# Fitting a minibinder to a radical SAM protein

A phenylalanine sat on a loop of our target, with a proline right beside it. From that aromatic ring, the site ran one way toward a leucine and more prolines, and the other way toward a strand and a few lysines.

The target was a radical SAM core domain-containing protein: MDENDLENRKHLASYQEKLANNTIKCNLCPHNCIVKEGKTGICRVRENIGGILHSLSYGNPCSVSVDPIEKKPLFHFFPGTKIYSLATAGCNFHCLNCQNWSISQASPAELKHYELIPEEVVVQALSHNTGSIAFTYTEPTVFYEYILDIAKIACSKGVKTVLISNGYINEKPLVELCKWLNAANIDLKCFDDTIYRKLTGGKLQPVLDTLKTLQKNGVWLEITNLIIPGWSDSPEMIKVMCEWLAENNFRDTPLHFSRFFPTYKLSQLLPTPESSLVKAREIAEKAGIKYVYIGNIPDLHGENTSCPVCGHRLVDREGYLVKQNDIKINPEDKNPFRKGLCRYCGEVISGVWS

We began with an 80-residue minibinder that met it through two helices and their connecting loop: SKEEKIKELKELIDMLPAYLQYLYEKVKDKKNELDLFKNLSPEEKAEEFIKFLKKIRKMFIKFQIIFNERFPELVREIKE

All structures and binding effects were predicted by a model, and experiments might tell another story. A script chose the binder's mutations, and each mutant was built on, and compared with, the best design so far, which we'll call the baseline.

## 1. Y22N, F37V and I66Y

Together, Y22N, F37V and I66Y underperformed badly in silico. In the baseline, binder Tyr22 hydrogen-bonded to target Gln99 and leaned on Phe261, our loop phenylalanine. Binder Phe37 lay against target His113 and Tyr114, and binder Ile66 against target Gln268 and Leu270. The mutant could not be placed reliably, so its contacts offered no explanation.

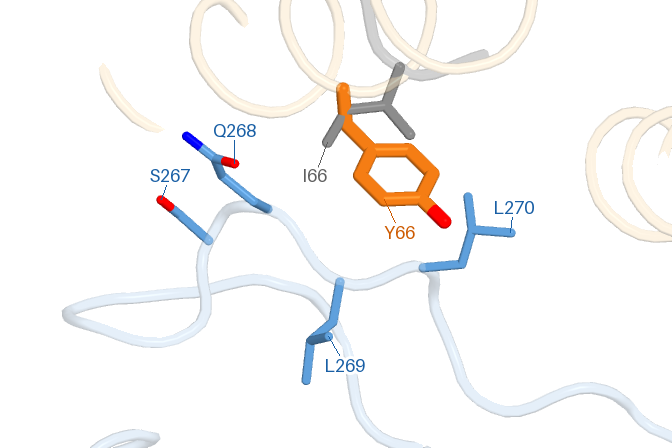
I66Y beside target Gln268 and Leu270, with the old side chain gray, the new one orange and target residues blue. Dashes in these pictures mark polar contacts in a single prediction; the description keeps to bonds found in a majority of the models.

## 2. K26R, F37M and I66V

K26R, F37M and I66V were predicted to be helpful, and became the baseline. Binder Val66 kept isoleucine's partners with one carbon fewer. Binder Met37 only grazed target Tyr114, but binder Asn39 now settled against that ring. Binder Arg26 approached target Lys71, an awkward pairing of positive charges, so the contacts did not readily explain the gain.

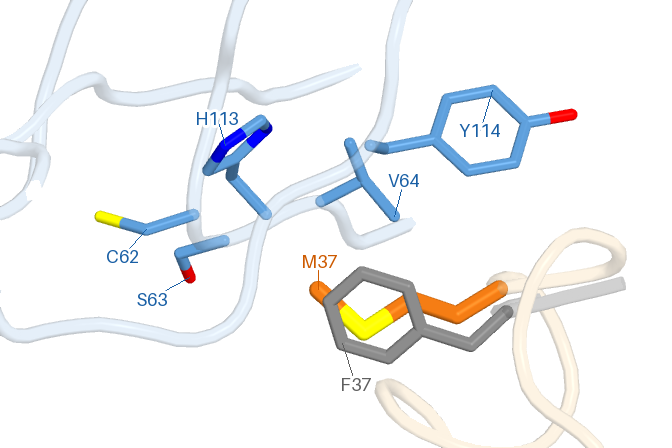
F37M near target Ser63, His113 and Tyr114.

## 3. E33F and F63M

E33F with F63M was expected to hurt severely. Binder Glu33 had hydrogen-bonded to target Ser63, while binder Phe63 had covered target Pro271. Phenylalanine could not supply that bond, and methionine lacked the flat ring, but with no trustworthy placement either explanation remained a guess.

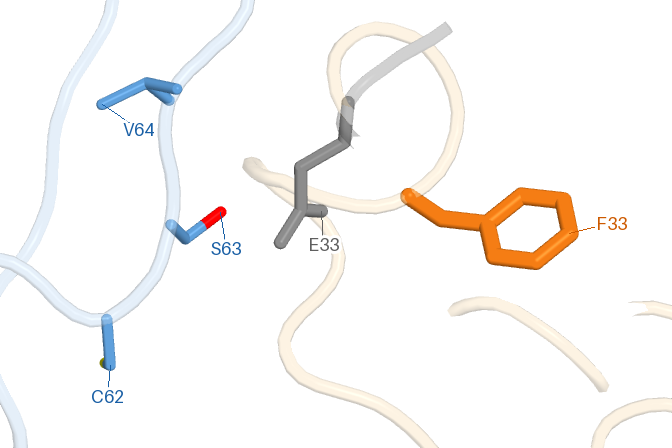
E33F laid onto the earlier design's pose, beside target Cys62, Ser63 and Val64.

## 4. E11D, M15N and Q21S

The mutant carrying E11D, M15N and Q21S underperformed in silico. The binder's shorter Asp11 still bonded to target Ser275, but no longer to its backbone. Binder Met15 had spread across target Leu270, Pro271 and Pro273; asparagine traded much of that coverage for hydrogen bonds to target Arg259 and the Pro271 backbone. On such a greasy patch, that was probably a poor exchange. Binder position 21 made no lasting contact.

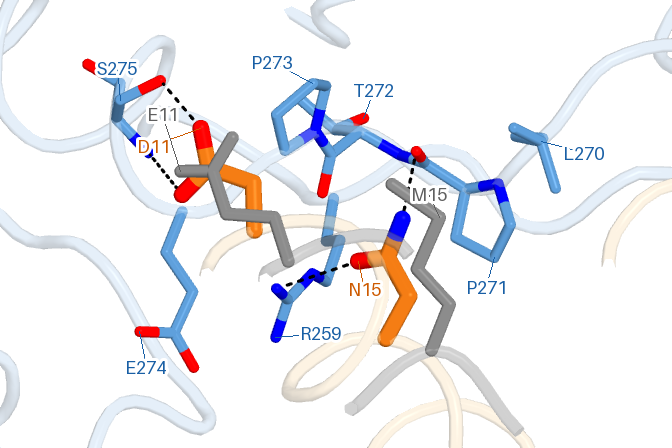
M15N and E11D near target Arg259, Pro271, Pro273 and Ser275.

## 5. K38W, E44D and R70V

K38W, E44D and R70V were predicted to be harmless, but earned no place in the baseline. Binder Asp44 turned a glancing contact with target Lys112 into a salt bridge, and binder Val70 nestled against target Leu270. Binder Trp38 hardly engaged, and binder Lys62 lost its bond to target Ser267, perhaps offsetting the gains.

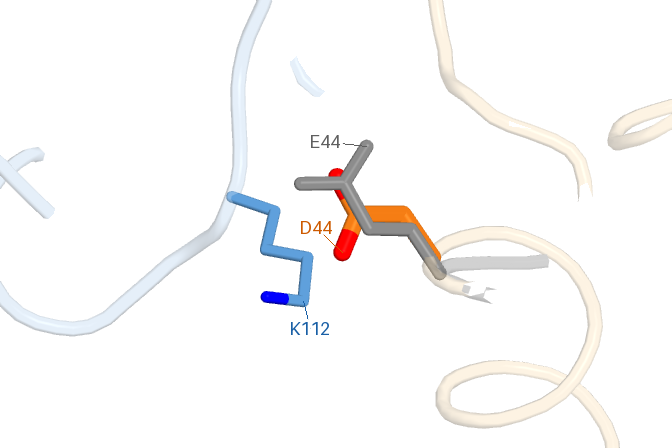
E44D beside target Lys112.

## 6. M59Q and P72D

With M59Q and P72D, the mutant outperformed the baseline in silico and replaced it. Where binder Met59 had merely brushed the target loop, glutamine's amide donated a hydrogen bond to the backbone of target Pro262. Binder Arg26 also left target Lys71 and bonded to the backbone of target Gln99. Either change could have helped; binder Asp72 had no steady partner on the target.

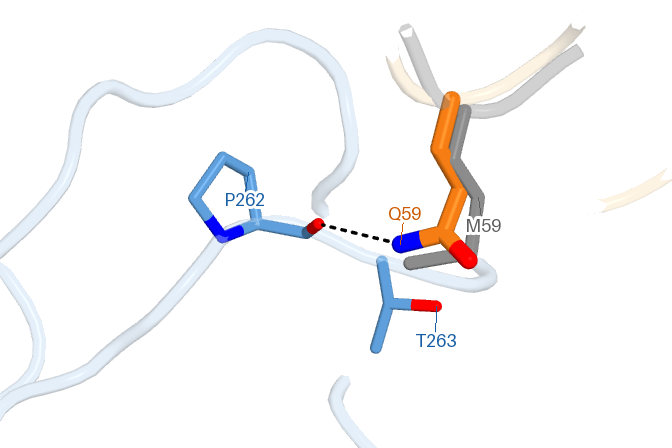
M59Q beside target Pro262 and Thr263.

## 7. E11H, Y22G and Q59N

E11H, Y22G and Q59N were predicted to be very harmful. Binder Asn59 preserved the bond to target Pro262, but binder His11 gave up the bonds to target Ser275. Binder Gly22, with no side chain, lost target Gln99 and scarcely reached Phe261. Those losses seemed the likelier causes, and glycine may also have loosened the helix.

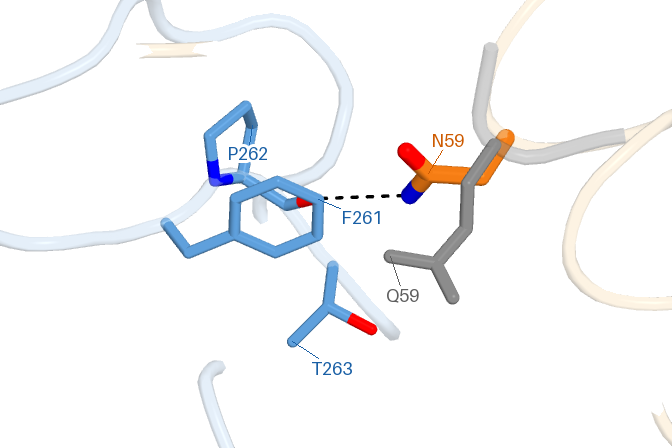
Q59N near target Phe261, Pro262 and Thr263.

## 8. A18V and F63M

Next came A18V and F63M, which were expected to hurt. Binder Val18 made fuller contact with target Arg259 and Phe261. Binder Met63, however, made no steady contact where phenylalanine had rested on target Leu270 and Pro271. The added bulk apparently could not compensate for the missing ring.

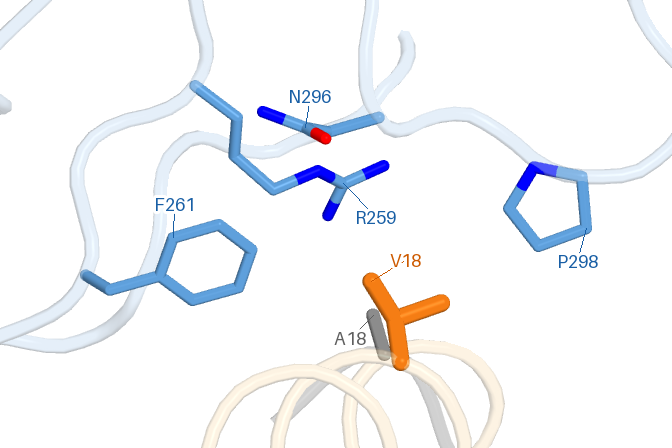
A18V beside target Arg259 and Phe261.

## 9. Y19S and V66Q

Y19S plus V66Q underperformed in silico. Binder Tyr19 had lain against target Pro262, whereas the small serine met only target Phe261. Binder Gln66 kept valine's neighbors but brought a polar amide to target Leu270. Both mutations plausibly weakened hydrophobic contact.

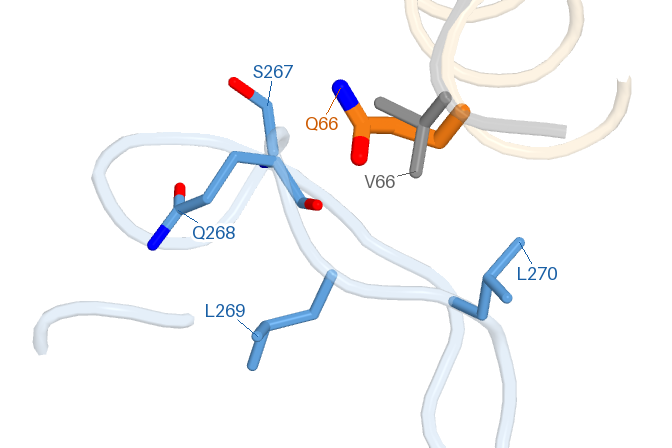
V66Q beside target Gln268 and Leu270.

## 10. M15I and N39G

M15I and N39G came out roughly neutral in silico, and the baseline stayed. Binder Ile15 held target Pro271 but released Pro273, and binder Gly39 dropped a bond to the backbone of target His113. The binder's backbone at positions 36 and 37 also stopped bonding to target Tyr114, suggesting that these hydrogen bonds were dispensable.

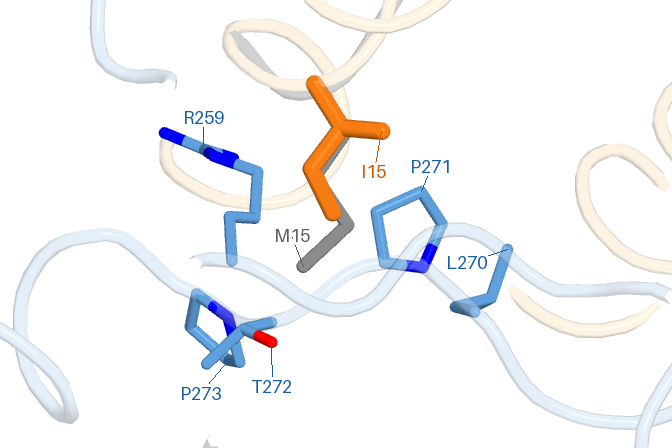
M15I near target Leu270, Pro271 and Pro273.

## 11. Y22T and D29Q

Combining Y22T with D29Q was expected to hurt greatly. Binder Thr22 still touched target Phe261 but no longer reached Gln99, which binder Arg26 also let go. Binder Asp29 had formed a salt bridge with target Lys71; neutral glutamine offered hydrogen bonds to that lysine and target Tyr137 instead. Reach and charge may both have mattered.

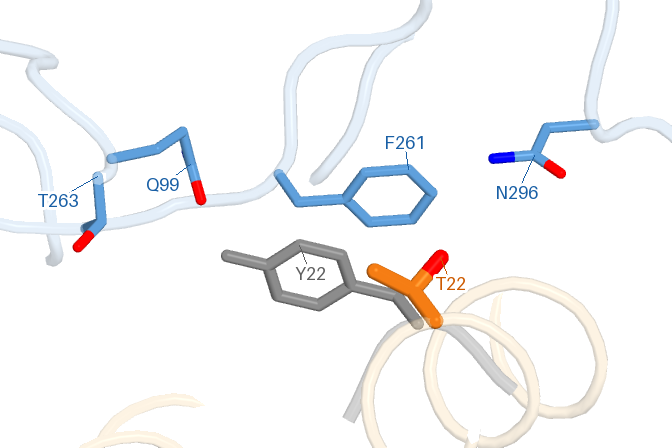
Y22T near target Gln99 and Phe261.

## 12. S1M, E33N and Q59M

S1M, E33N and Q59M made little predicted difference and were not kept. Binder Asn33 retained the bond to target Ser63 and added one to the backbone of target Val64. That may have balanced binder Met59 losing the bond to target Pro262. The binder's first residue stayed out of the interface.

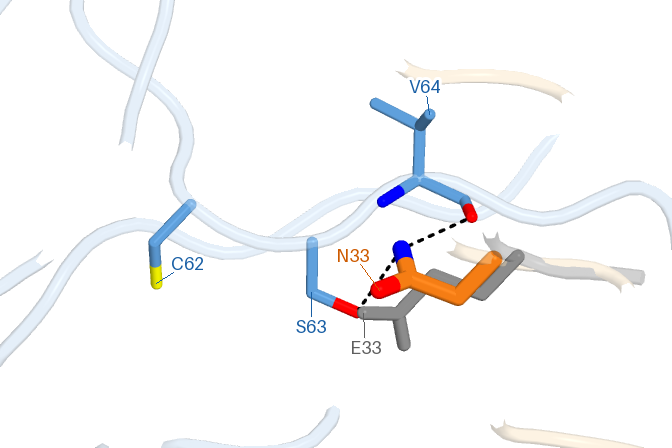
E33N beside target Cys62, Ser63 and Val64.

## 13. Q59Y, K62H and V66Y

Q59Y, K62H and V66Y were predicted to be harmful. Binder Tyr59 exchanged the bond to target Pro262 for bonds to target Trp101 and the Tyr264 backbone. Binder His62 bonded to target Ser267, and binder Tyr66 kept valine's partners. Meanwhile, binder Leu12 left target Leu270, and binder Arg26 returned toward target Lys71. Perhaps the bulky rings shifted the overall fit.

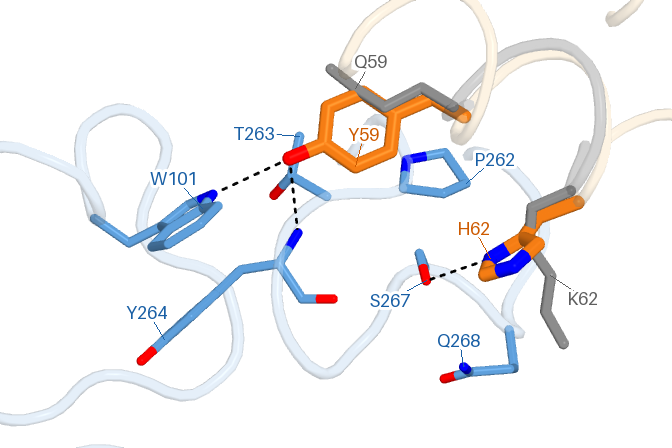
Q59Y and K62H near target Trp101, Pro262, Tyr264 and Ser267.

## 14. L36Q, E48N and F63V

L36Q, E48N and F63V underperformed by a wide margin in silico. Binder Leu36 had nested among target Val64, Ser65 and His128; glutamine gave up that seat and bonded to the backbone of target Val66. Binder Asn48 lost target Lys112, and binder Val63 met target Pro262 instead of Leu270 and Pro271. Losing nonpolar contact at both ends of the site was a plausible cause.

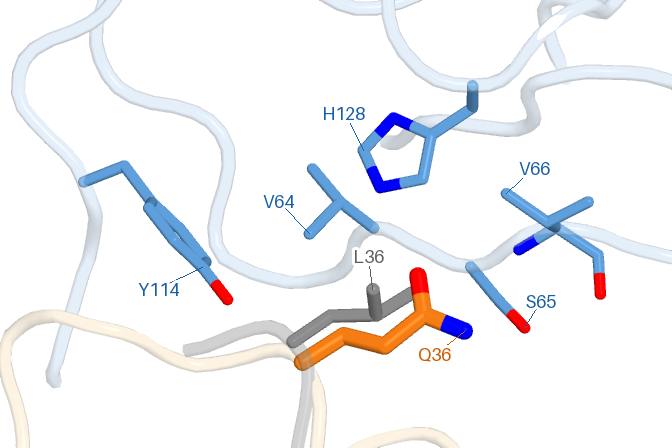
L36Q among target Val64, Ser65, Val66, Tyr114 and His128.

## 15. M15F, Y19M and E33S

M15F, Y19M and E33S were expected to help, and all entered the baseline. Binder Phe15 stretched along the target from Leu270 to Pro273, more broadly than methionine had, consistent with the way aromatic faces suit proline rings. Binder Met19 touched target Phe261 as well as Pro262. Binder Ser33 bonded to the backbone of target Val64 instead of to Ser63. We could not assign the credit to any single mutation.

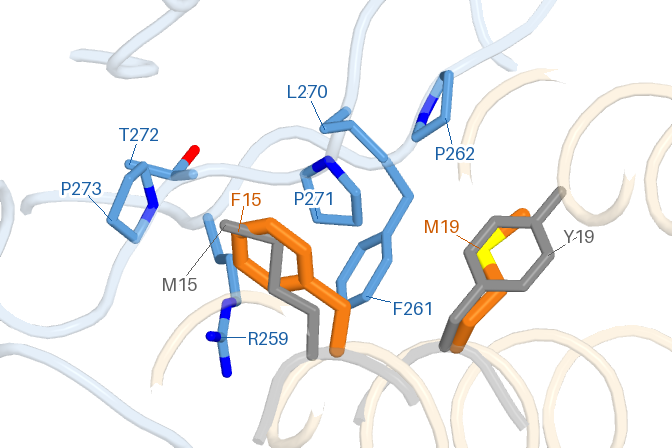
M15F and Y19M near target Phe261, Pro262, Pro271 and Pro273.

## 16. E11H, M19V and D29Y

In silico, E11H, M19V and D29Y underperformed. Binder His11 lost target Ser275, and the shorter binder Val19 lost target Pro262. Binder Tyr29 lay against target Lys71 and bonded to target Tyr137, but sacrificed the salt bridge. Any of these losses could have contributed.

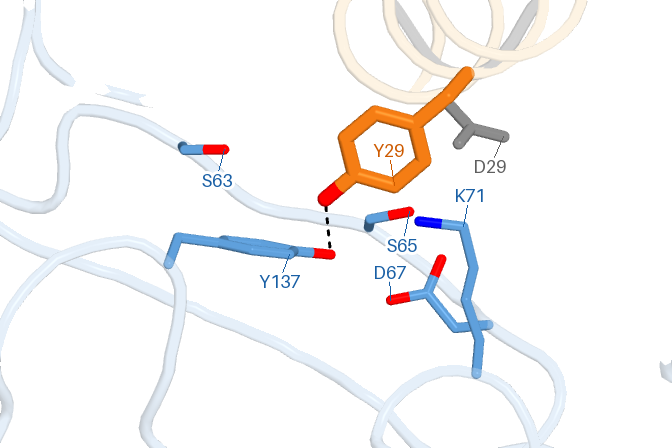
D29Y beside target Lys71 and Tyr137.

## 17. E11D, M19Y and S33I

E11D, M19Y and S33I were predicted to do harm. Binder Tyr19 kept methionine's partners and added a bond to the backbone of target Pro262. However, binder Asp11 no longer bonded to target Ser275, and binder Ile33 had no hydroxyl for the backbone of target Val64. The missing polar contacts may have outweighed the new one.

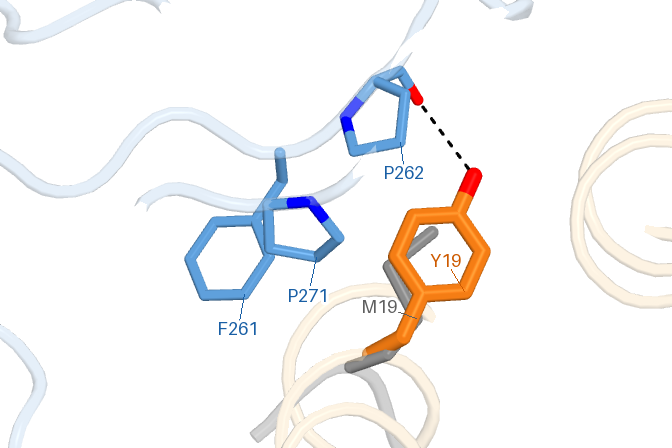
M19Y near target Phe261, Pro262 and Pro271.

## What this target wanted

Mutant 15 was the best design, far outperforming the start in silico, with a confidently predicted interface. It carried M15F, Y19M, K26R, E33S, F37M, M59Q, I66V and P72D.

Its sequence was: SKEEKIKELKELIDFLPAMLQYLYERVKDKKNSLDLMKNLSPEEKAEEFIKFLKKIRKQFIKFQIVFNERFDELVREIKE

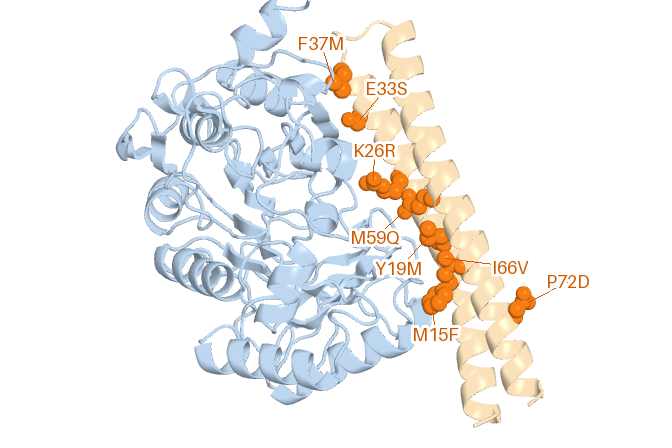
The final complex, with the target pale blue, the binder pale orange and side chains that differ from the start as orange spheres.

So what can we take away? Mutations always came in groups, so each preference was an inference.

Over the target's loop from Phe261 to Pro273, the predictions favored hydrophobic coverage: phenylalanine at binder positions 15 and 63, methionine at 19 and a compact valine at 66. They also favored binder Tyr22, spanning target Gln99 and Phe261; every mutant that replaced it fared far worse. At the target's strand they favored binder Leu36, though only one mutant tested that.

Among polar contacts, the predictions favored binder Glu11 reaching target Ser275, a negative charge at binder position 29 facing target Lys71, and a hydrogen-bonding side chain such as serine at binder position 33. Binder Gln59 suited the backbone of target Pro262 but appeared replaceable.

On the binder, the predictions argued against removing the rings at 22 and 63, shortening or neutralizing the acid at 11, neutralizing 29, making 33 hydrophobic, or putting polar amides at 15, 36 and 66. New hydrogen bonds seldom appeared to repay the loss of well-placed hydrophobic contact.